# Side Chains at a Nanobody Interface with Phosphoribosyl-AMP Cyclohydrolase

The target is phosphoribosyl-AMP cyclohydrolase from Archaeoglobus fulgidus: MELQFDEKGLIPVITQDVKTKEVLMLAYANEEAIKLTLKTGFAHYWSRSRKKLWKKGETSGNVQRVVEIRYDCDCDALLYLVEQKGNACHTGNYSCFYRRLEGDEVRC

The starting binder is a nanobody: QLQLVESGGGLVQAGGSMRLSCAASGSLFINGVGWHRQAPGKQRELVAAITIYDTYYDDSVKGRFTISRDNTKNTVYLQMNSLKVEDTAVYYCARLFGLYSPADYWGQGTQVTVSS

This is the structural model for those sequences.
């Protein structure tokens, strides 16, 4: 059984609050990001736009301590169950999924 | 619910070999699994651990113990060779996040006794 990375060596990661079960964000990881996450206990991702590894919250202090990693039935997506320090979204919201497609006015 | 069941313990003479098994009711594929032991009057100590990417061995068992897994059976093994009386302990299987995180699920333990 192996993780199924895409053509760019990435796997999508959904991050969820371990206590509240709120979905916080979706990001991507390569194999190195997963290794760093397991080694340190803190979530690391791959930035597709900057093409580099990043530790979530390294600058802001809003780190994510990963308590469990799960995978889907096709092994092509991960779920990080985390203890989130502060807000997960750079916009100052606890979750990045705070806007509704209908009934709300604002998009990015 | 994750459940961990150890087996394979017993009595063995010094210099002998034994294999412990840890069967899980759920997947252990990505999260780490550790074998810990607790000798009489001692604190429980991590002996070996395995994740999807890495393995760890305590210095006292390097070269003698081998941790491995069979993902098709959701089972982790501890092969113990060249056993010493000092290896006598209750051995526990535990789920870890990674090699360096505290365990969050424990098995009930299996006794290993090494006679001289």
């Amino acid at each position: 059984m192996e993780l199924q990375f895409d053509e760019k060596g990435l796997i999508p990661v959904i991050t969820q609050d371990v206590k509240t079960k709120e979905v916080l964000m979706l990001a991507y990881a390569n194999e190195e990001a997963i290794k760093l996450t397991l080694k340190t206990g803190f979530a690391h991702y791959w930035s597709r736009s900057r093409k580099k590894l990043w530790k979530k919250g390294e600058t802001s202090g809003n780190v994510q301590r990963v308590v469990e990693i799960r995978y889907d039935c096709d092994c092509d997506a991960l779920l990080y169950l985390v203890e989130q320090k502060g807000n997960a979204c750079h916009t100052g919201n606890y979750s990045c999924f705070y806007r509704r497609l209908e009934g709300d006015e604002v998009r990015c | 619910q994750l459940q961990l069941v150890e087996s394979g313990g017993g009595l063995v003479q010094a210099g002998g070999s034994m294999r412990l098994s840890c069967a899980a009711s759920g997947s252990l594929f990505i999260n780490g699994v550790g074998w810990h032991r607790q000798a009489p009057g001692k604190q429980r100590e991590l002996v070996a651990a395995i994740t999807i990417y890495d393995t760890y061995y305590d210095d006292s068992v390097k070269g003698r113990f081998t941790i491995s897994r069979d993902n098709t059976k959701n089972t982790v093994y501890l092969q113990m060779n060249s056993l010493k009386v000092e290896d006598t302990a209750v051995y526990y299987c535990a789920r870890l996040f990674g090699l360096y995180s505290p365990a969050d699920y424990w098995g009930q333990g299996t006794q290993v006794t090494v006679s001289s």

The site on the target combines a helix running from Glu31 to Thr40, a strand from Arg65 to Tyr71, and the chain's beginning around Met1 and Leu3. It offers nonpolar side chains such as Leu38 and Ile69, charged ones such as Lys39 and Glu68, and backbone groups available for hydrogen bonds. The nanobody meets it with the loops CDR1, CDR2 and CDR3. Numbering is sequential along each chain and follows no antibody scheme.

Every structure and ranking here is computed, and none reflects a measured affinity.

## 1. Ser101 to Ala, Asp104 to Asn

Problem: In the binder's CDR3, Ser101 has no lasting target contact, and Asp104 only grazes the target's Val67. What happens with Ala and Asn in their places?

Solution: The variant ranks better and becomes the best design so far. Neither new residue holds a contact, but binder Gly98 and Leu99 gain backbone hydrogen bonds to target Leu38 and Lys39, while binder Asn31 loses its bond to target Ile69. The benefit may be indirect, through the way the loop sits.

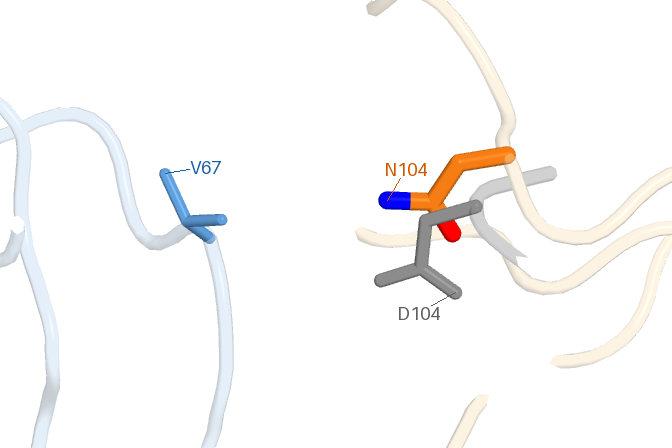
Asp104 to Asn near target Val67, with the old side chain gray, the new one orange and the target blue. These views use one predicted model apiece and draw its polar contacts as dashes; a bond that most other predictions lack is treated as absent in the text.

## 2. Gly32 to Pro

Problem: Gly32 in CDR1 makes no consistent contact. How does proline compare?

Solution: The modelled interaction gets much stronger, and Pro32 is carried forward. It rests against target Leu38, as binder Ile52 now does, and binder Asn31 regains its hydrogen bond. Proline probably stiffens the loop while adding nonpolar surface.

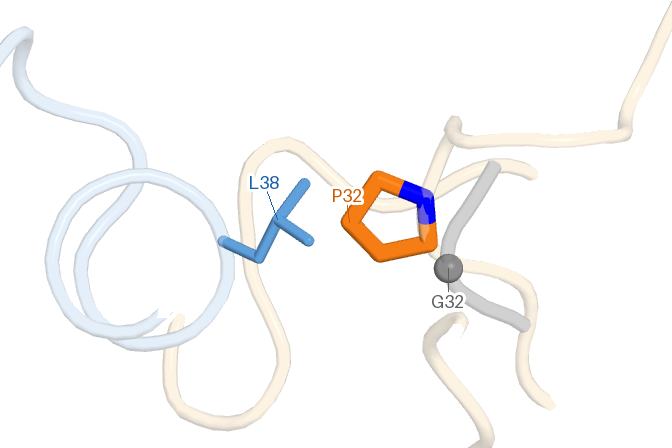
Gly32 to Pro beside target Leu38.

## 3. Thr51 to Asp, Phe97 to Leu

Problem: Thr51 in CDR2 touches target Leu38, and Phe97 in CDR3 lies against target Arg65 and Val67. What do Asp and Leu do here?

Solution: The pair ranks worse and is dropped. Asp51 still meets Leu38, but Leu97 reaches only Arg65. The cost could come from a charge beside a nonpolar residue, the lost Val67 contact, or both.

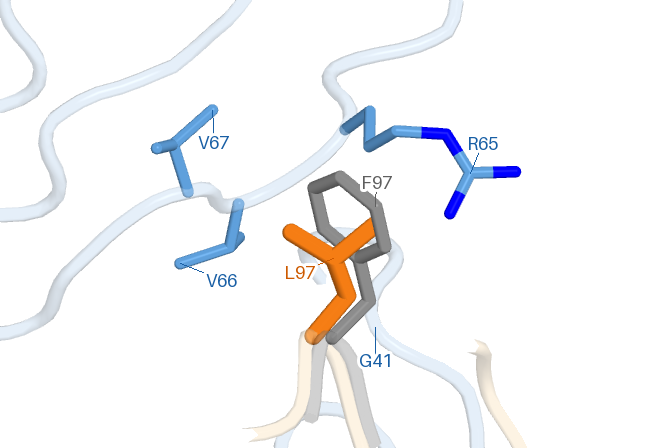
Phe97 to Leu near target Arg65, Val66 and Val67.

## 4. Tyr53 to Gly

Problem: Tyr53 in CDR2 lies along the target helix, against Glu31, Ile34, Lys35 and Leu38. What follows from making it glycine?

Solution: The ranking is far worse, and no reliable binding pose emerges. Removing the ring probably leaves this face of the helix uncovered.

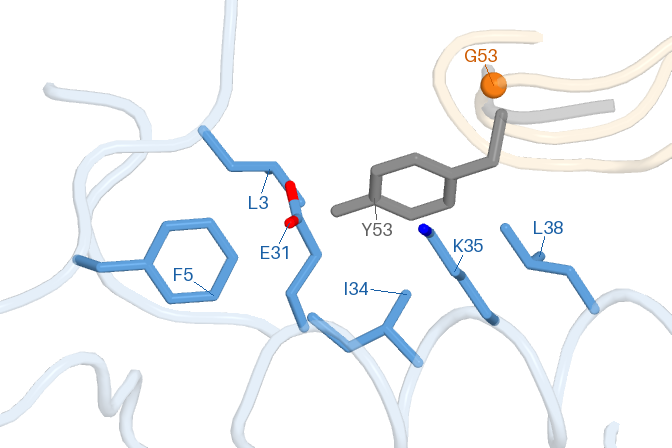
Tyr53 to Gly, overlaid on the earlier pose, near target Glu31, Ile34, Lys35 and Leu38.

## 5. Tyr53 to Ile

Problem: What if the binder offers the same helix residues isoleucine in place of Tyr53?

Solution: This also ranks far worse, with no dependable pose, so tyrosine stays. Nonpolar character alone seems insufficient, since a short, branched chain lacks the ring's reach and flat face.

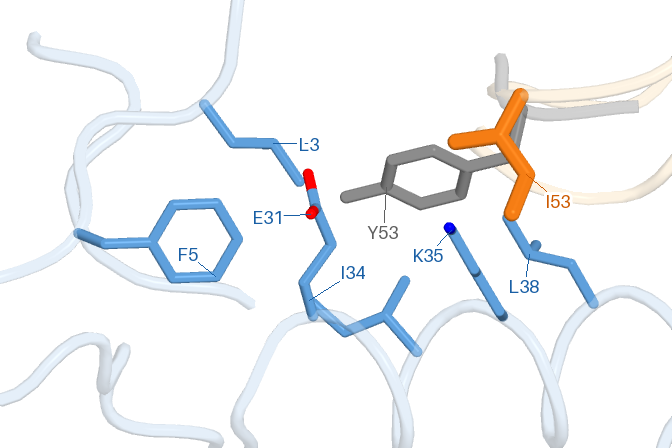
Tyr53 to Ile, overlaid on the earlier pose, near target Ile34 and Leu38.

## 6. Ile30 to Tyr, Asn104 to Glu

Problem: Ile30 in CDR1 sits among target Leu3, Leu38, Ile69 and Leu78, while binder Asn104 brushes target Val67. How do Tyr and Glu fare?

Solution: They rank far worse and are set aside. The binder's placement becomes uncertain. Tyrosine may be too large or polar for this cluster, though the glutamate could contribute.

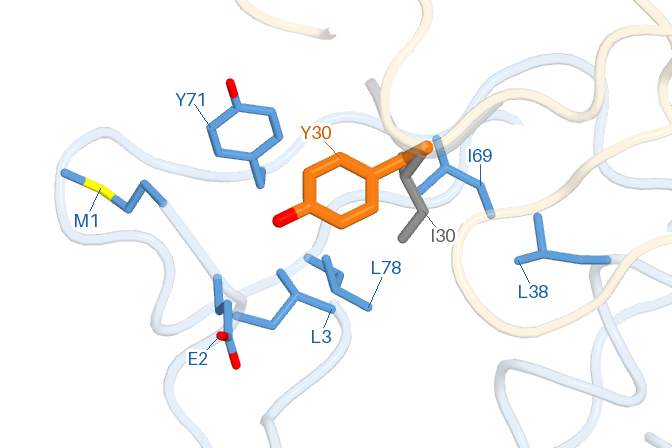
Ile30 to Tyr among target Leu3, Leu38, Ile69 and Leu78.

## 7. Ser27 to Lys, Tyr53 to Arg

Problem: Ser27 in CDR1 hydrogen-bonds to target Tyr71, and binder Tyr53 covers the helix. What does a positive charge at each position bring?

Solution: The modelled interaction gets much weaker, and no clear pose remains. Arginine may sit poorly near target Lys35 and Leu38, but its effect cannot be separated from that of Lys27.

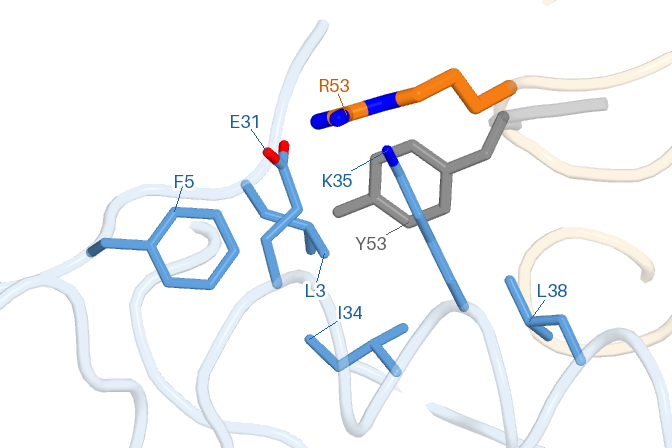
Tyr53 to Arg, overlaid on the earlier pose, near target Glu31, Lys35 and Leu38.

## 8. Leu99 to Asp, Tyr100 to Trp

Problem: Both CDR3 residues lean on target Lys39 and pair with its backbone, and Leu99 also bonds to the backbone of target Leu38. What comes of Asp and Trp?

Solution: The variant ranks far worse. Asp99 keeps only the Lys39 backbone bond, and Trp100 finds no stable contact. Although lysine is positive, its hydrocarbon stem may suit leucine better than an acid.

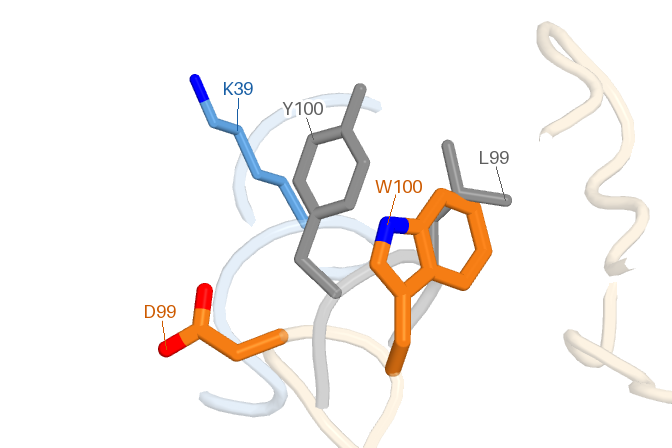
Leu99 to Asp and Tyr100 to Trp near target Lys39, with the old binder overlaid on the new pose.

## 9. Phe29 to Glu, Asn31 to Tyr

Problem: In CDR1, Phe29 touches target Met1, Glu2, Leu3 and Tyr71, and Asn31 hydrogen-bonds to the backbone of target Ile69. Where do Glu and Tyr leave the design?

Solution: It ranks far worse and cannot be placed reliably. Glutamate brings charge to a largely nonpolar patch, and tyrosine removes a compact amide. Either might be responsible.

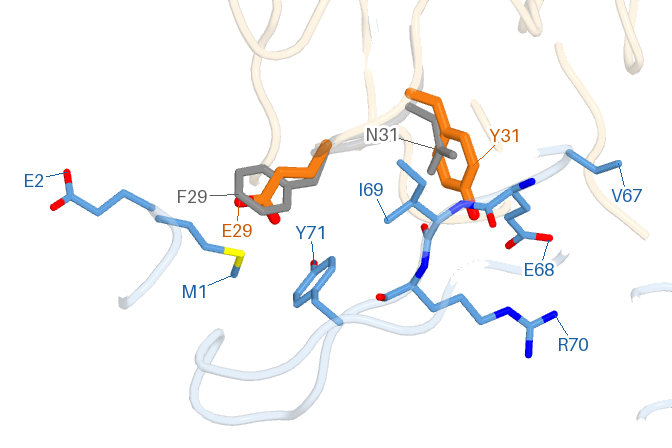
Phe29 to Glu and Asn31 to Tyr, overlaid on the earlier pose, near target Met1, Ile69 and Tyr71.

## 10. Leu99 to Asp, Tyr100 to Phe

Problem: Return to the CDR3 pair resting on target Lys39. What if Asp99 comes with phenylalanine?

Solution: Again the modelled interaction is much weaker. Asp99 retains just the Lys39 backbone bond, and Phe100 holds no contact. A new salt bridge from binder Arg95 to target Glu68 does not compensate. Asp99 is the shared suspect, though both variants also remove Tyr100.

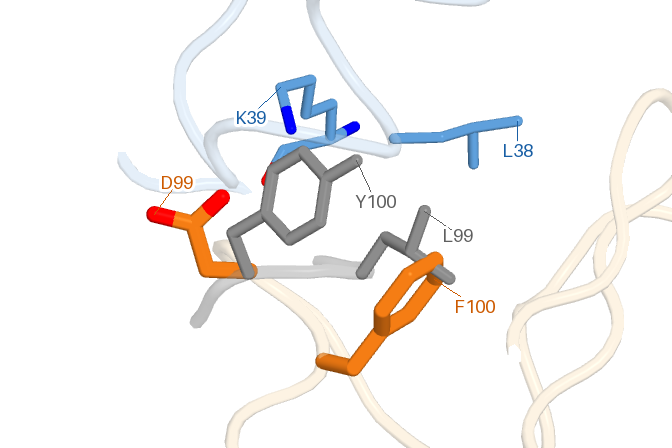
Leu99 to Asp and Tyr100 to Phe near target Leu38 and Lys39.

## 11. Tyr53 to Arg, Asp54 to Glu

Problem: In CDR2, Tyr53 lies on the helix and Asp54 skims target Lys39. How does an Arg and Glu pair compare?

Solution: It ranks far worse, without a trustworthy pose. Loss of the ring is the likeliest cause, given the single replacements at position 53.

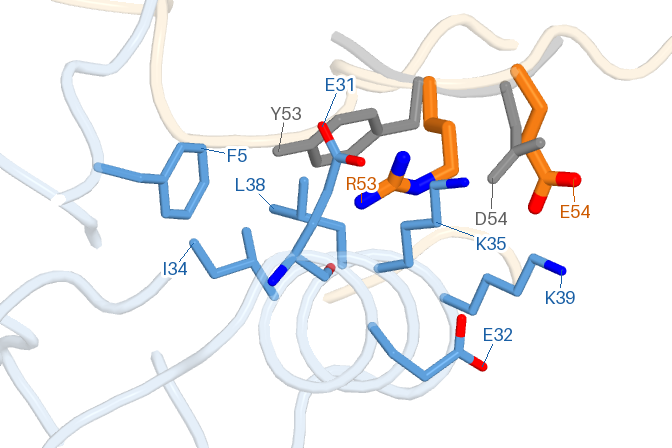
Tyr53 to Arg and Asp54 to Glu, overlaid on the earlier pose, near target Glu31, Lys35 and Lys39.

## 12. Ile30 to Leu

Problem: Binder Ile30 nestles among target Leu3, Leu38, Ile69 and Leu78. What does its isomer leucine do?

Solution: The ranking is about the same, and Ile30 stays. Leu30 keeps Leu3 and Ile69 while trading Leu38 and Leu78 for target Tyr71. Similar size and nonpolar character appear to suffice.

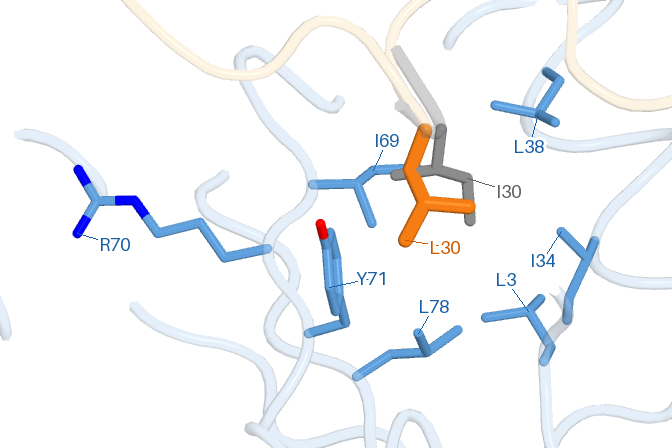
Ile30 to Leu among target Leu3, Leu38, Ile69 and Tyr71.

## 13. Phe29 to Val, Tyr100 to Gln

Problem: Binder Phe29 touches target Met1, Glu2, Leu3 and Tyr71, and binder Tyr100 engages target Lys39. What happens when these rings give way to Val and Gln?

Solution: The modelled interaction gets stronger, making this the best design so far. Val29 keeps Met1 and Tyr71, Gln100 only grazes Lys39, and binder Asn31 adds contact with target Glu68. Contacts are mostly lost, so they do not explain the gain, and neither replacement can be credited alone.

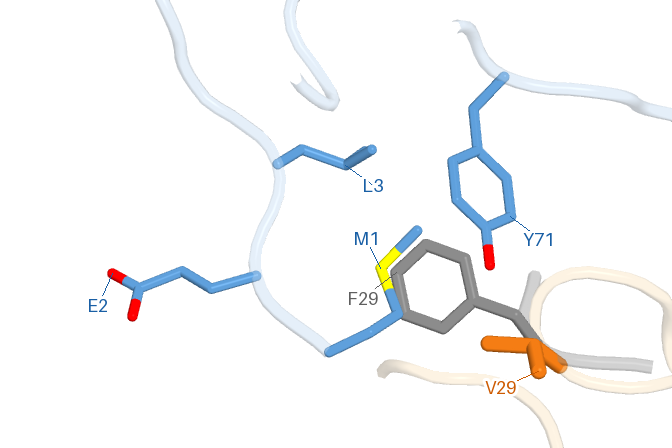
Phe29 to Val near target Met1, Glu2, Leu3 and Tyr71.

## 14. Ile52 to Ala, Gly98 to Ala

Problem: Ile52 in CDR2 rests on target Leu38, and Gly98 in CDR3 skims the target from Leu38 to Gly41. What does alanine at both positions do?

Solution: The variant ranks far worse. Ala52 hardly reaches Leu38, Ala98 meets target Thr40, and binder Leu99 loses its backbone bond to target Lys39. Thinner packing may be to blame, or the added methyl may displace CDR3.

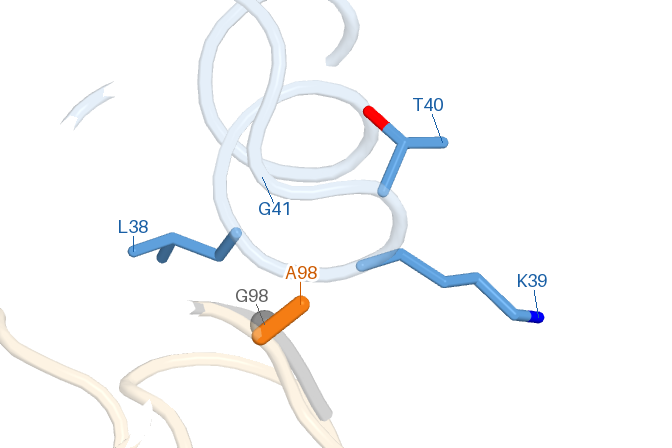
Gly98 to Ala near target Leu38, Lys39, Thr40 and Gly41.

## 15. Tyr53 to Val, Asp54 to Trp

Problem: Binder Tyr53 now hydrogen-bonds to target Glu31 besides covering the helix, while its neighbor Asp54 has no regular contact. How do Val and Trp perform?

Solution: They rank far worse, and the pose is unresolved. Valine probably lacks reach, as isoleucine does, and a ring next door appears to be no substitute.

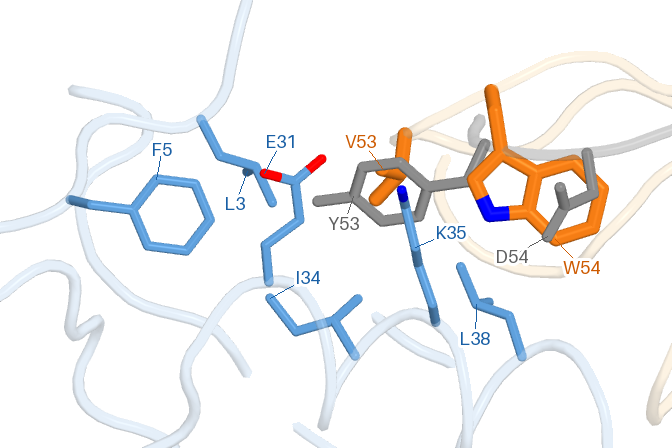
Tyr53 to Val and Asp54 to Trp near target Glu31, Ile34, Lys35 and Leu38.

## 16. Asn31 to Phe

Problem: Binder Asn31 touches target Glu68 and Ile69 and hydrogen-bonds to the latter's backbone. What changes with phenylalanine?

Solution: The modelled interaction becomes much weaker. Phe31 touches the same residues, but the hydrogen bond disappears and binder Ile30 loses target Leu3. The amide probably suits the polar strand backbone. Since variant 1 improves despite losing this bond, the ring's bulk may matter too.

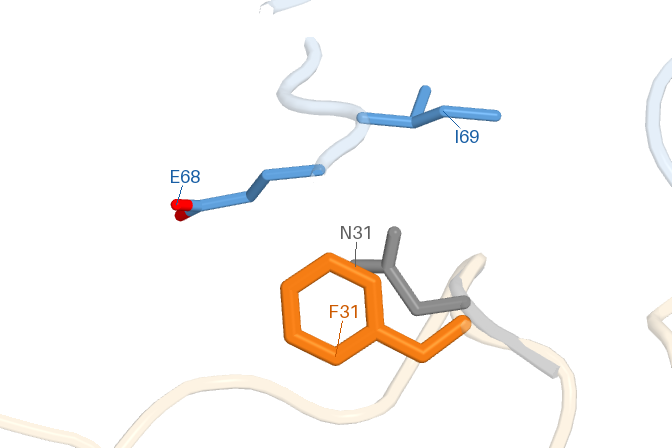
Asn31 to Phe beside target Glu68 and Ile69.

## 17. Thr51 to Trp, Gly98 to Val

Problem: Binder Thr51 touches target Leu38, and binder Gly98 passes close to the helix end. What results from enlarging them to Trp and Val?

Solution: The design ranks far worse and has no convincing pose. Crowding at either position is plausible.

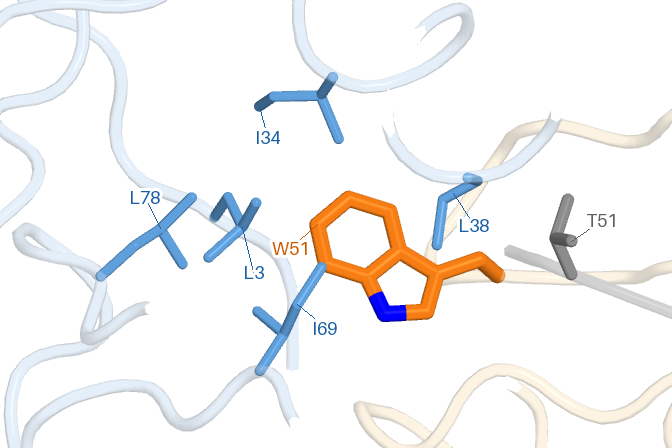
Thr51 to Trp near target Leu3, Ile34, Leu38 and Ile69.

## 18. Pro32 to Gly, Leu99 to Gln

Problem: Binder Pro32 rests on target Leu38, while binder Leu99 leans on target Lys39 and bonds to the backbone of both. How do Gly and Gln compare?

Solution: A much weaker modelled interaction results. Gly32 scarcely meets Leu38, and Gln99 only brushes Lys39, without the backbone bonds. Variant 2 suggests that losing proline accounts for some of the drop, and Gln99 may add to it.

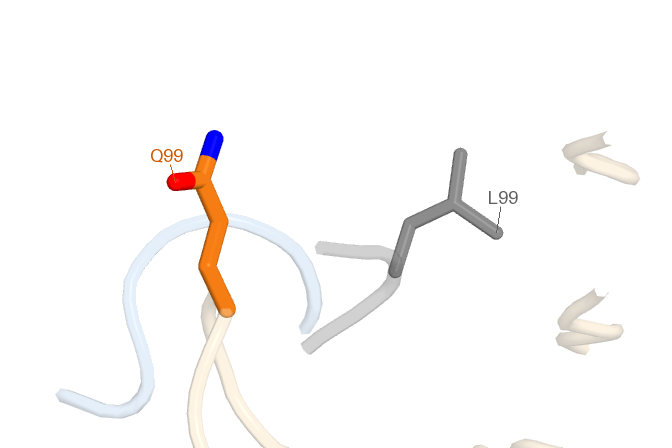
Leu99 to Gln, with the old binder overlaid on the new pose and no target residue close enough to draw.

## 19. Ala101 to Gln

Problem: Ala101 in CDR3 lightly touches target Thr40. What does the longer glutamine do?

Solution: The ranking is essentially unchanged, and Ala101 stays. Gln101 settles against Thr40, but this contact seems to add little.

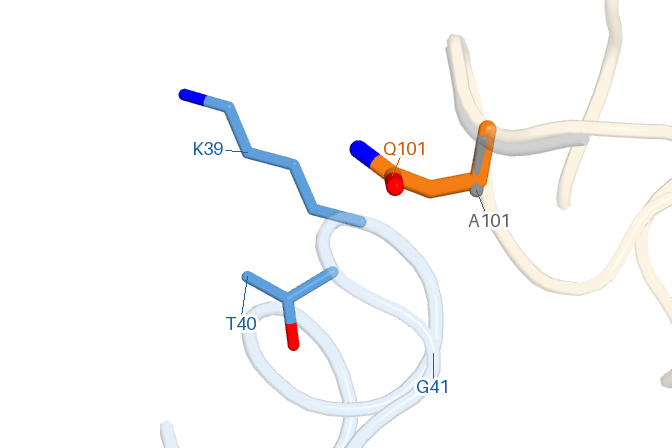
Ala101 to Gln near target Lys39, Thr40 and Gly41.

## What this target wants from a binder

The best design overall is variant 13: QLQLVESGGGLVQAGGSMRLSCAASGSLVINPVGWHRQAPGKQRELVAAITIYDTYYDDSVKGRFTISRDNTKNTVYLQMNSLKVEDTAVYYCARLFGLQAPANYWGQGTQVTVSS

It ranks far better than the start and has a confidently predicted interface. It carries Phe29 to Val, Gly32 to Pro, Tyr100 to Gln, Ser101 to Ala and Asp104 to Asn.

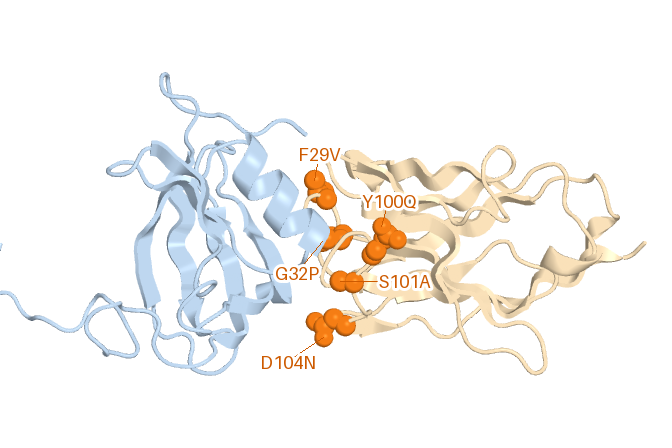
The final complex, with the target pale blue, the binder pale orange and side chains that differ from the start as orange spheres.

Along the target helix, the predictions favor the broad ring of binder Tyr53, with binder Pro32, Thr51 and Ile52 gathered around target Leu38. At the helix end, they favor binder Leu99, whose backbone pairs with target Leu38 and Lys39, next to a small Gly98.

Along the strand, they favor the amide of binder Asn31 against the backbone of target Ile69, and a medium aliphatic side chain, Ile or Leu, at binder position 30. Binder Phe97 covers target Arg65 and Val67, while binder Arg95 bonds to the Val67 backbone. Binder positions 29 and 100 need no ring, and position 101 accepts Ala or Gln.

The predictions argue most directly against giving up the binder's Tyr53, Asn31 or Pro32. Less certainly, because the evidence comes from paired replacements, they disfavor acids at binder positions 29, 51 and 99, added bulk at 30, 51 and 98, and smaller side chains at 52 and 97.